# A minibinder for a DUF4292 domain-containing protein

The target is a DUF4292 domain-containing protein from Ignavibacteria, and the sequence shown may be one domain of it.

Target sequence: MKKYFPTLIIIFIFISCSGIDSRNYFQEVGYIYTTIANVNDRSISFSNGMTIRTNRIIIAVNSTPVLLIIENYTGAGYFYLRNSKINFSGSGDIEMMGMMKGRIQYVQSIDQENRIIRLADDSDWFIPRDEDWNAAKDWLTTPEIILPDNKPQQGEFFIHTVSAKSVLAVNVDRSTNQ

The starting minibinder, 71 residues long: MKVLDLDNADVELLERREFELPNGRVVTLRRLRATNPDGTVDIVDATSVDGGEWIVAPADGDNPVKVYRRV

Predicted structure:
Amino acid sequence: MKKYFPTLIIIFIFISCSGIDSRNYFQEVGYIYTTIANVNDRSISFSNGMTIRTNRIIIAVNSTPVLLIIENYTGAGYFYLRNSKINFSGSGDIEMMGMMKGRIQYVQSIDQENRIIRLADDSDWFIPRDEDWNAAKDWLTTPEIILPDNKPQQGEFFIHTVSAKSVLAVNVDRSTNQ
Amino acid sequence: MKVLDLDNADVELLERREFELPNGRVVTLRRLRATNPDGTVDIVDATSVDGGEWIVAPADGDNPVKVYRRV
């Protein structure tokens, strides 16, 4: 019965977005880096042993790297190929070898001068590596990322869902001594 | 998934950078070469905020890795 999904509303509010917000609820996902092993129309097998059924016929070369995003316990999810979102259904008995867990998060704004990415939860993150910044500086137009759950130390990788690129991010929330 | 064991590697500092941010925070980045016992080489980065704990990550950034350290 809950019609309000503030996380989803945040994703799709482009003009005025501050009225509906649940800062602590973002979709949990599984994610898997793998490679395409075989494609047969709508059936794709991967080097990790998974097989999925896509919602359309796929043309891709073997060994193409992909980031699979698993949305729920049924194994349904999506991935991007050449910037196109491809939805799939899982077999229900998917062997999810190499699956890691994370939460969907969104880039809210980017400070180009200081290399600071602000996320939808208002946290600020500095991107210290030049190569990572060159990838991430343009993410506002494709703002969906995954924050990994399994982070044993401070510092975070942001995983860009559209490009599958990971960047190192360092939390630098504003000091009250300023 | 790659597991890096820095306690058993020969580690060399390749580069150190320091960034002073507008809010007064200071981020330090170190780039390290780790030569493993089997002769393979890993390039890793370490970051610290305001002189705090070092966080180690792979330099190539393409995939997450686990960093293993012995106590």

The site is made of strands, loops and a short stretch of helix. It includes the target's nonpolar F126, P128, V170 and V172, its charged run from R129 to D132, and its polar loop around Q153 and Q154. The binder meets this surface with its own strands and loops.

Every structure and binding outcome here is computed, and none is measured. Each mutant is made from the working design, the best one up to that point, and is compared with it.

## 1. D62Q

With D62Q in place, the binder is predicted to outperform the starting design. The aspartate, in a binder loop, only grazes target Y33 and S166, whereas glutamine rests against Y33. Nearby, the backbone of binder V65 gains a hydrogen bond to target Q154. A longer, uncharged side chain plausibly makes a better neighbour for an aromatic ring than a carboxylate does. This mutant becomes the working design.

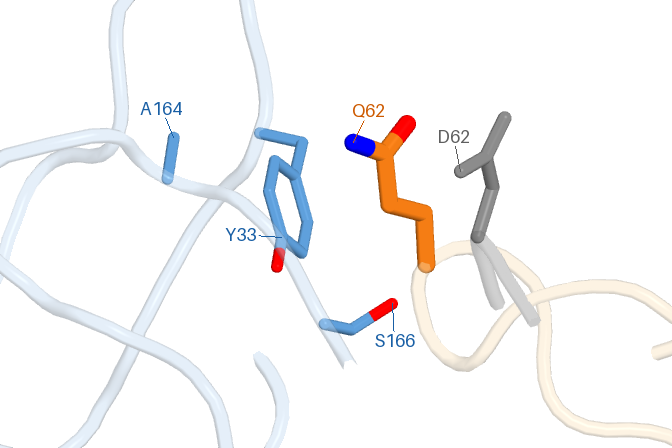
D62Q near target Y33, A164 and S166, with the old binder laid onto the new pose, the old side chain gray, the new one orange and target residues blue. Here and below, any dashes link polar atoms that lie close in one sampled model; the text follows the consensus of the predictions, so the two can differ.

## 2. L29A and R31Q

Computed for L29A with R31Q: much weaker binding to the target. On the binder's third strand, L29 lies against target P128, while R31 forms a salt bridge with target E131 despite the like charge of target R129 nearby. Neither new side chain keeps a steady contact. Packing shifts around them, with binder F19 leaving target P128 and binder T47 taking it up. Removing a nonpolar contact and a charge pair together probably explains the loss, though their shares are unknown. Both replacements are discarded.

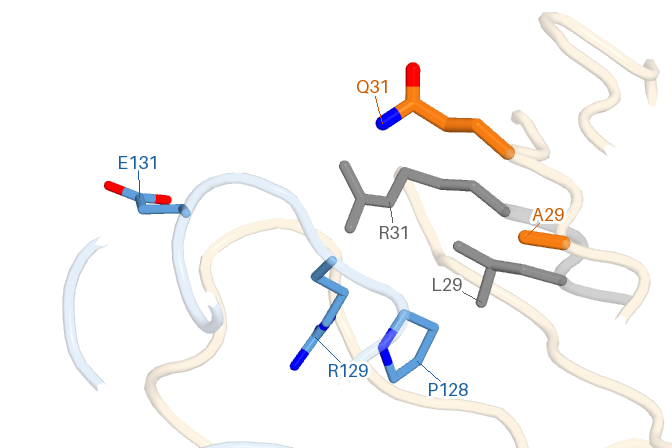
L29A and R31Q beside target P128, R129 and E131.

## 3. I55K and V56Y

Under I55K and V56Y, the predicted affinity moves upward. Both old residues, on the fifth strand, only skim the target loop around Q154. Binder K55 now lies along target Q153 and Q154 and forms a salt bridge with target E156, while binder Y56 makes backbone-to-backbone hydrogen bonds with target Q153 and G155. This closer fit apparently outweighs losses elsewhere, including the salt bridge from binder R31 to target E131. The pair is carried forward.

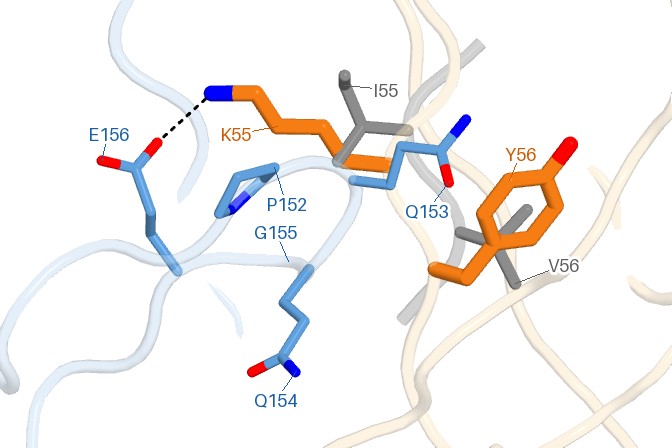
I55K and V56Y along the target loop from P152 to E156.

## 4. P58E and Q62A

With P58E and Q62A in place, the binder is expected to match the working design. Binder position 58, on the fifth strand, bonds to target R129 through its backbone, and glutamate preserves that hydrogen bond. Binder Q62 by now only brushes target Y33 and S166, and the smaller alanine settles against target F157 and S166. The added packing brings no net advantage, and neither replacement is kept.

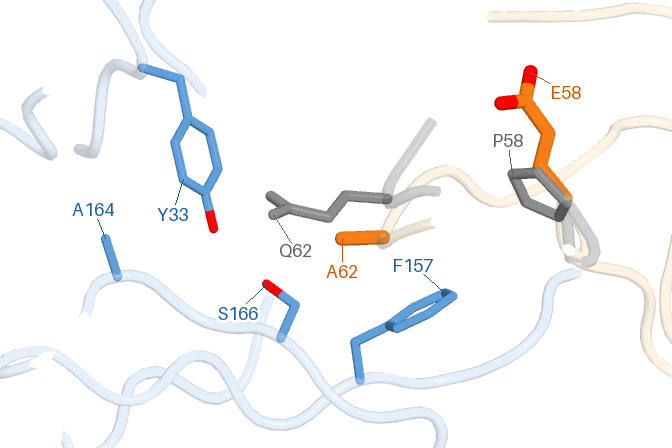
P58E and Q62A, shown with target Y33, F157, A164 and S166.

## 5. D45E and Q62L

Binding is computed to be weaker for D45E with Q62L. On the fourth strand, binder D45 forms a salt bridge with target R129. Glutamate, one methylene longer, still touches the arginine but loses the charge pairing. Binder L62 makes only a glancing contact with target S166, and binder L29 slips off target P128. The salt bridge may depend on side-chain length, although the leucine could also contribute to the loss. The working design stands.

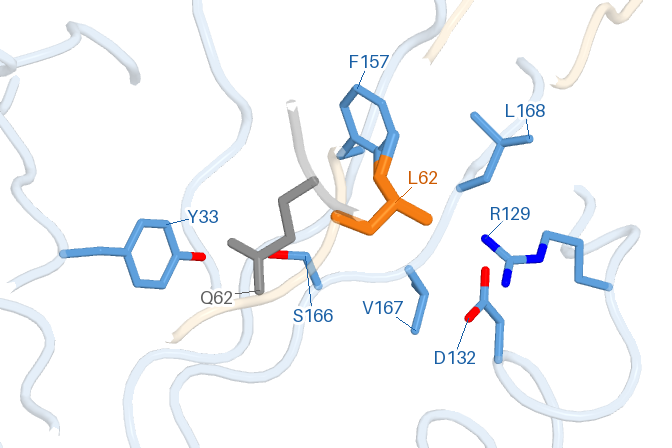
Q62L, with target residues including Y33, R129, F157 and S166.

## 6. L21M and P64H

Under L21M and P64H, the modelled affinity hardly moves. On the second strand, methionine retains leucine's contacts with target F126 and V172 and also reaches target I116, as suits a flexible nonpolar chain. Binder H64 meets target M100, where the loop proline had no steady partner. The backbone hydrogen bond from binder A59 to target R129 disappears, perhaps offsetting these gains. The mutant is set aside.

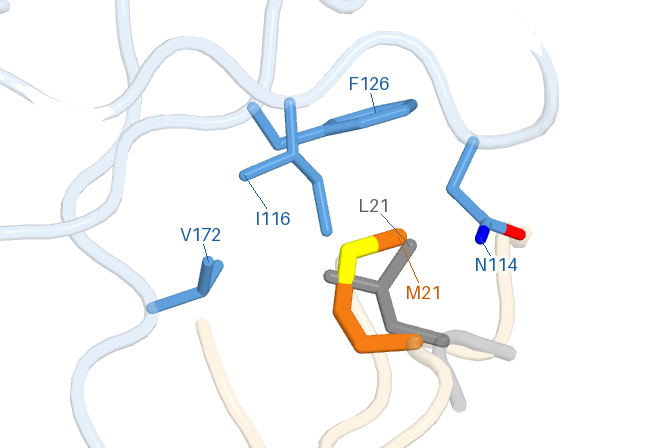
L21M among target N114, I116, F126 and V172.

## 7. M1L

With M1L in place, the binder is predicted to perform about as well as the working design. Its N-terminal methionine scarcely reaches target Q154, and leucine finds no lasting contact. The backbone bond from binder A59 to target R129 is again lost, without evident cost. The terminus seems peripheral to recognition, and methionine stays.

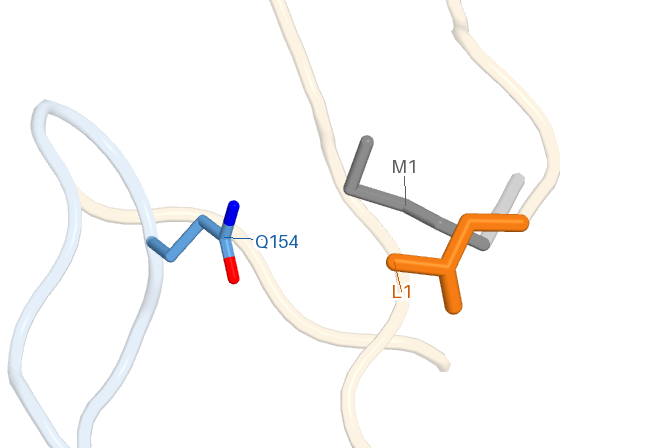
M1L, shown with target Q154.

## 8. R25K and R69I

Computed for R25K with R69I: tighter binding to the target. On the third strand, binder position 25 trades a hydrogen bond to the backbone of target D173 for packing against target V172. On the sixth, an arginine that just grazes target Q153 gives way to an isoleucine whose backbone bonds to target Q154. Isoleucine favors extended conformations and may help position that strand.

Binder N63 also gains contact with target Y33, and binder P64 with target F157 and S166. The benefit cannot be assigned to either replacement alone, and both enter the working design.

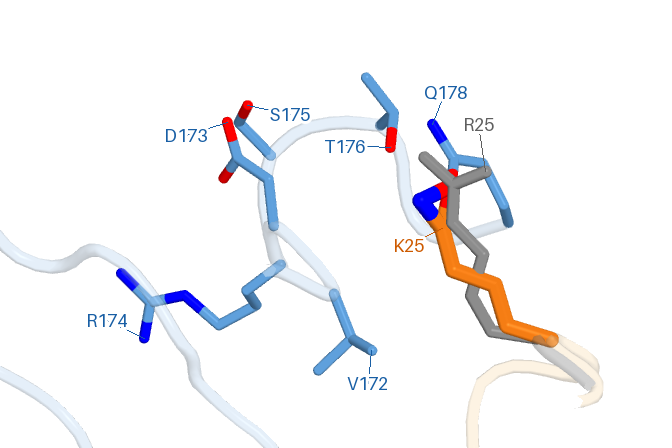
R25K beside target V172, D173, R174 and their neighbours.

## 9. L21R and D45E

Under L21R and D45E, the predicted affinity falls steeply. The mutant cannot be placed reliably on the target, so its contacts are unknown. In the working design, binder L21 sits against target F126 and V172, and binder D45 pairs with target R129. Since the mutant carrying methionine at position 21 holds its ground, a charge on this nonpolar patch is a likely cause, possibly compounded by a disturbed salt bridge. Neither replacement is retained.

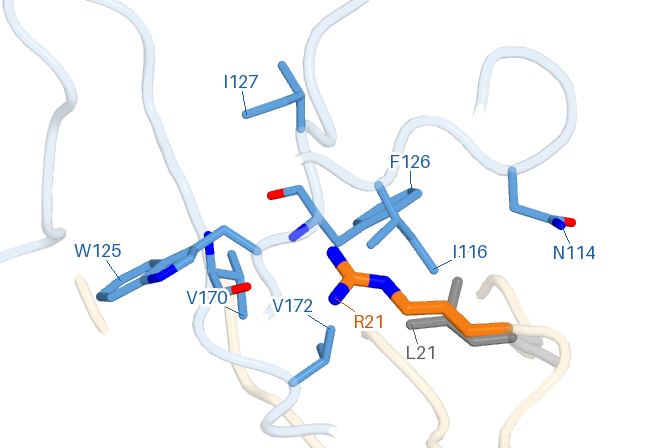
L21R laid onto the earlier design's pose, near target I116, F126, V170 and V172.

## 10. T47E and K55S

With T47E and K55S in place, the binder is predicted to underperform the working design by a wide margin. Binder position 47, on the fourth strand, still touches target V170 but now brings a carboxylate to that nonpolar side chain. Binder S55 loses lysine's salt bridge to target E156 and only skims target Q154 and G155. Both a poorly placed charge and a loosened hold on the loop may contribute. The mutant is dropped.

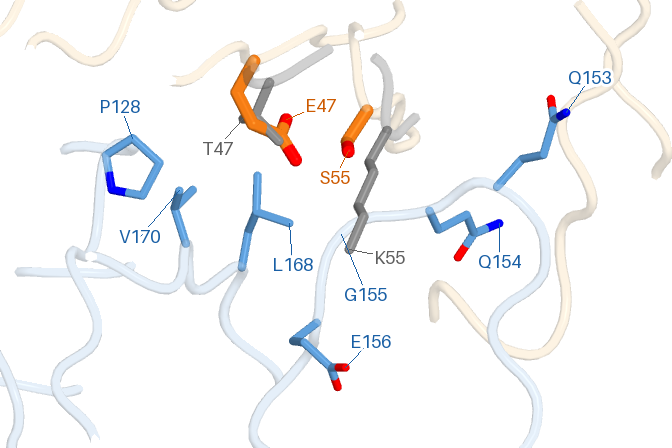
T47E and K55S, with target residues including Q153, Q154, E156 and V170.

## 11. K55M and A59V

Computed binding is essentially unaltered for K55M with A59V. Binder M55 cannot form the salt bridge with target E156, but it lies along target Q153 and Q154 as lysine does. In the binder loop, valine at position 59 is as marginal to target R129 as alanine. A long side chain may therefore matter more than charge at position 55, although new contacts, such as binder V65 with target F157, could be compensating. The working design is unchanged.

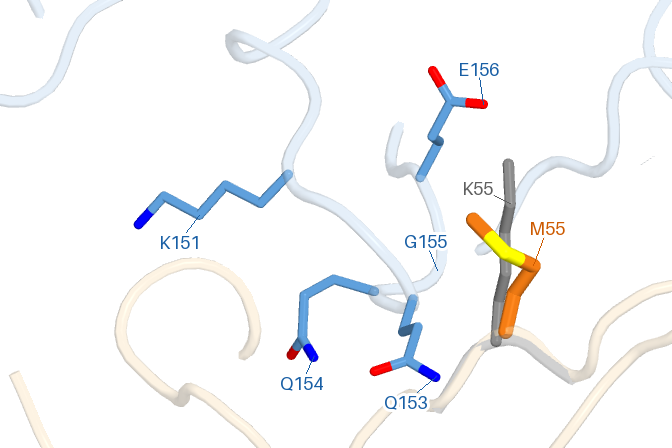
K55M beside target K151, Q153, Q154, G155 and E156.

## 12. E53T and I69N

Under E53T and I69N, the expected affinity moves downward. Binder E53, in a loop, has only a faint contact with target Q153, and threonine has no steady one. Binder N69 loses the backbone hydrogen bond to target Q154 and merely brushes target K151, while binder Y68 also leaves that glutamine. Asparagine suits strands less well than isoleucine, so the sixth strand may be less well positioned, though a role for E53T is not excluded. Both replacements are rejected.

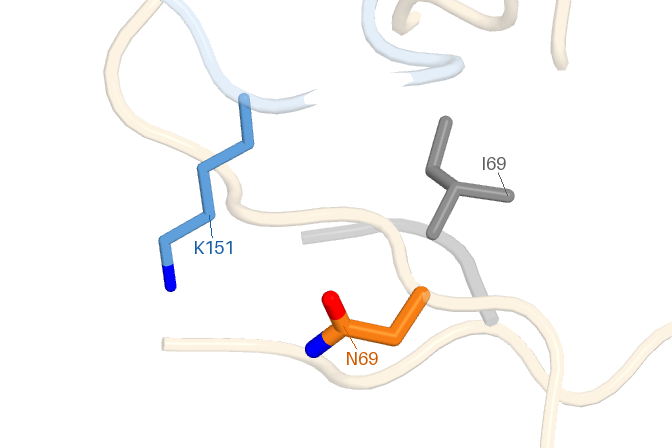
I69N near target K151, with the old binder laid onto the new pose.

## 13. K55I

With K55I in place, the modelled binder underperforms the working design. Restoring the original isoleucine removes the salt bridge to target E156 and leaves only light contact with target Q154 and G155. Backbone hydrogen bonds also vanish, from binder Y56 to target Q153 and from binder I69 to target Q154. This single replacement isolates position 55 and suggests that a long, unbranched chain seats the target loop better than a β-branched one. Lysine stays.

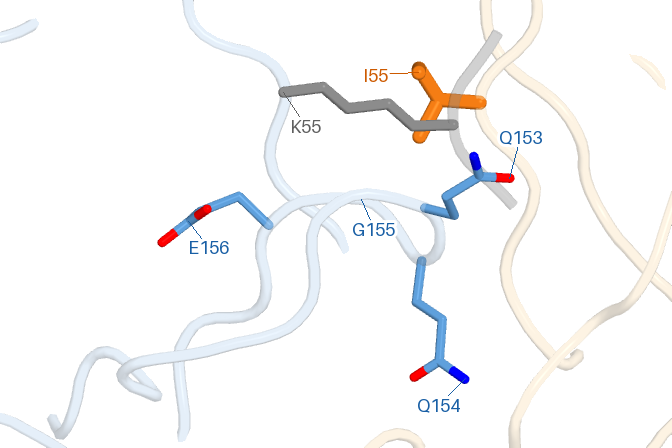
K55I beside target Q153, Q154, G155 and E156.

## 14. K55I and Y68R

Computed for K55I with Y68R: weaker binding to the target. Binder I55 touches target Q154 but gives up target Q153 and E156. On the sixth strand, binder Y68 rests against target Q154, which arginine scarcely reaches. The same backbone bonds are lost as with K55I alone, so that replacement may suffice to explain the result, and the arginine does not rescue it. Neither is carried forward.

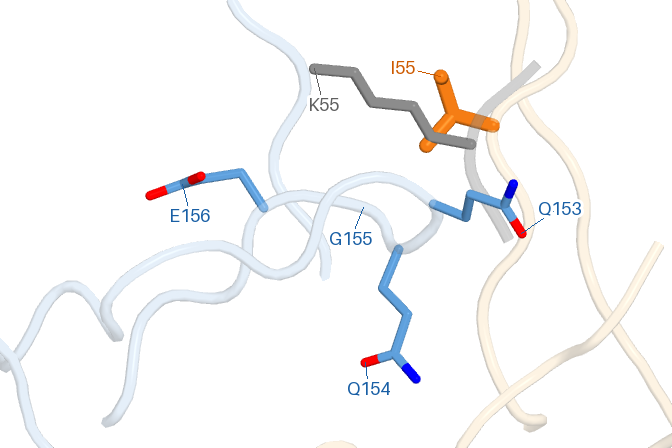
K55I in this mutant, with the target loop from Q153 to E156.

## 15. K25I and K55D

Under K25I and K55D, the predicted affinity declines. Binder I25 preserves the contact with target V172. Binder D55 bonds to the backbone of target G155 but loses lysine's packing and salt bridge, and binder Y56 and I69 again lose backbone bonds to the loop. A short acid seems ill suited to a loop that carries target E156, although K25I is not tested separately. The working design remains as it is.

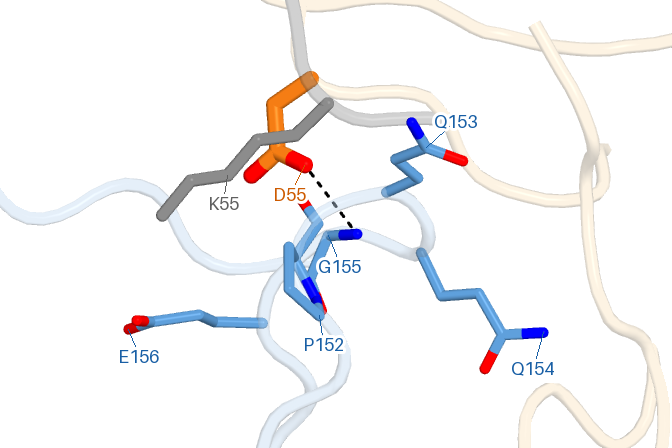
K55D beside target P152, Q153, Q154, G155 and E156.

## 16. D60N and V65H

With the loop replacements D60N and V65H in place, the binder is computed to match the working design. Binder D60 pairs with target R129 but lies near the target's acidic E131 and D132. Asparagine exchanges both attraction and repulsion for hydrogen bonds to target R129 and E131. Binder H65 keeps valine's contacts with target Y31, Y33 and M100, extends to target F157 and I159, and hydrogen-bonds to target Y31 and S166. The contacts do not explain why this richer interface brings no gain, and the mutant is not adopted.

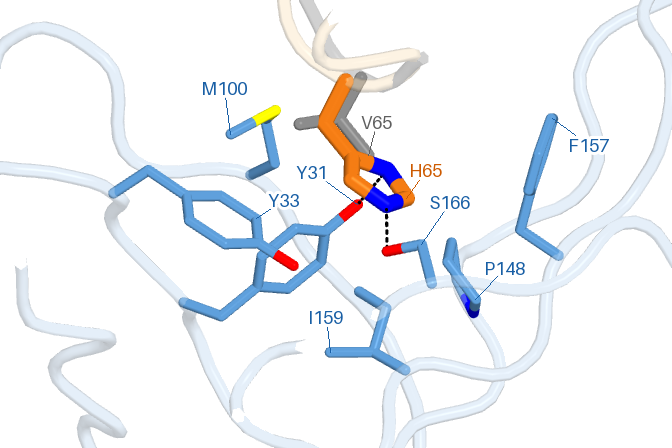
V65H among target Y31, Y33, M100, F157, I159 and S166.

## 17. K25R and K55I

Weaker binding is computed for K25R with K55I. Binder R25 keeps the contact with target V172 and recovers its hydrogen bond to the backbone of target D173. Binder I55 again lacks the salt bridge, and binder Y68 and I69 lose their hold on target Q154. The resemblance to K55I alone points to position 55 as the likelier cause. Both lysines are retained.

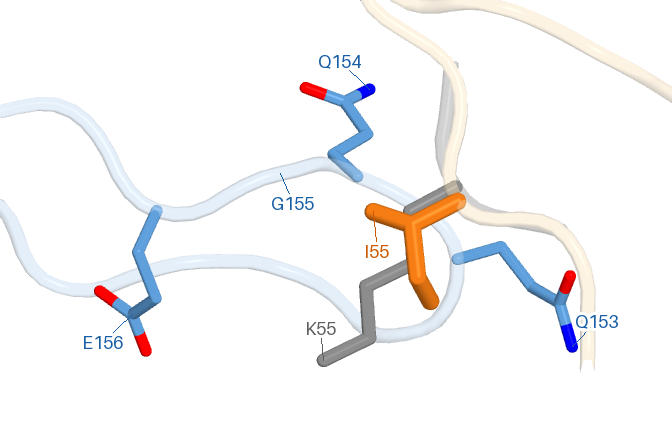
K55I in this mutant, shown with target Q153, Q154, G155 and E156.

## 18. D50E and D60E

Under D50E and D60E, the predicted affinity stays about level. Both loop acids grow by a methylene. Binder E50 reaches target T176, where aspartate had no steady contact. Binder E60 still touches target R129 and bonds to the backbone of target E131, but loses the salt bridge and remains near target D132. Gains and losses appear to balance, and neither replacement is kept.

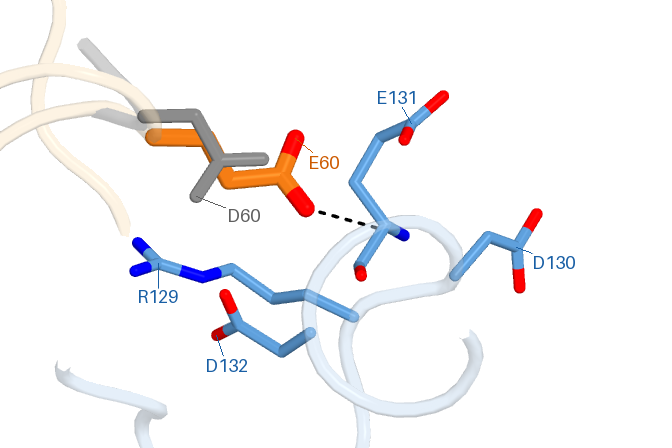
D60E beside target R129, D130, E131 and D132.

## The final design and what the target favors

The best design overall is mutant 8, which carries R25K, I55K, V56Y, D62Q and R69I and is predicted to bind far better than the starting design.

Final sequence: MKVLDLDNADVELLERREFELPNGKVVTLRRLRATNPDGTVDIVDATSVDGGEWKYAPADGQNPVKVYIRV

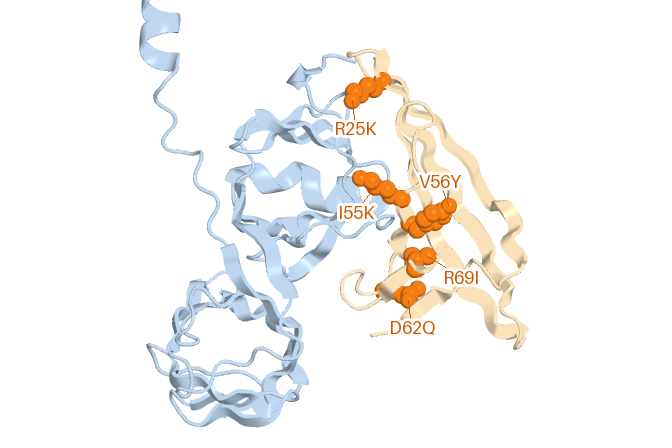
The whole final complex, with the target pale blue, the binder pale orange and the side chains that differ from the start as orange spheres.

The predictions favor uncharged, mostly nonpolar cover for target F126, P128, V170 and V172, supplied by binder F19, L21, V27, L29 and T47, with binder K25 alongside. They also favor aspartate at binder position 45, paired with target R129. Mutants that put a charge at binder 21 or 47, shorten 29 or lengthen 45 all fare worse, though each carries a second replacement.

The clearest preference is at the target loop from Q153 to E156. It favors a long, unbranched side chain at binder position 55: lysine serves, methionine appears tolerated, and every mutant replacing it with isoleucine, serine or aspartate loses ground. The backbone hydrogen bonds of binder Y56 and I69 and the packing of binder Y68 are worth preserving, since their loss repeatedly accompanies weaker predicted binding.

Near target Y33, the predictions prefer glutamine to aspartate at binder position 62. The surrounding binder loop accepts varied side chains at 60, 64 and 65, but extra contacts there do not necessarily raise the predicted affinity.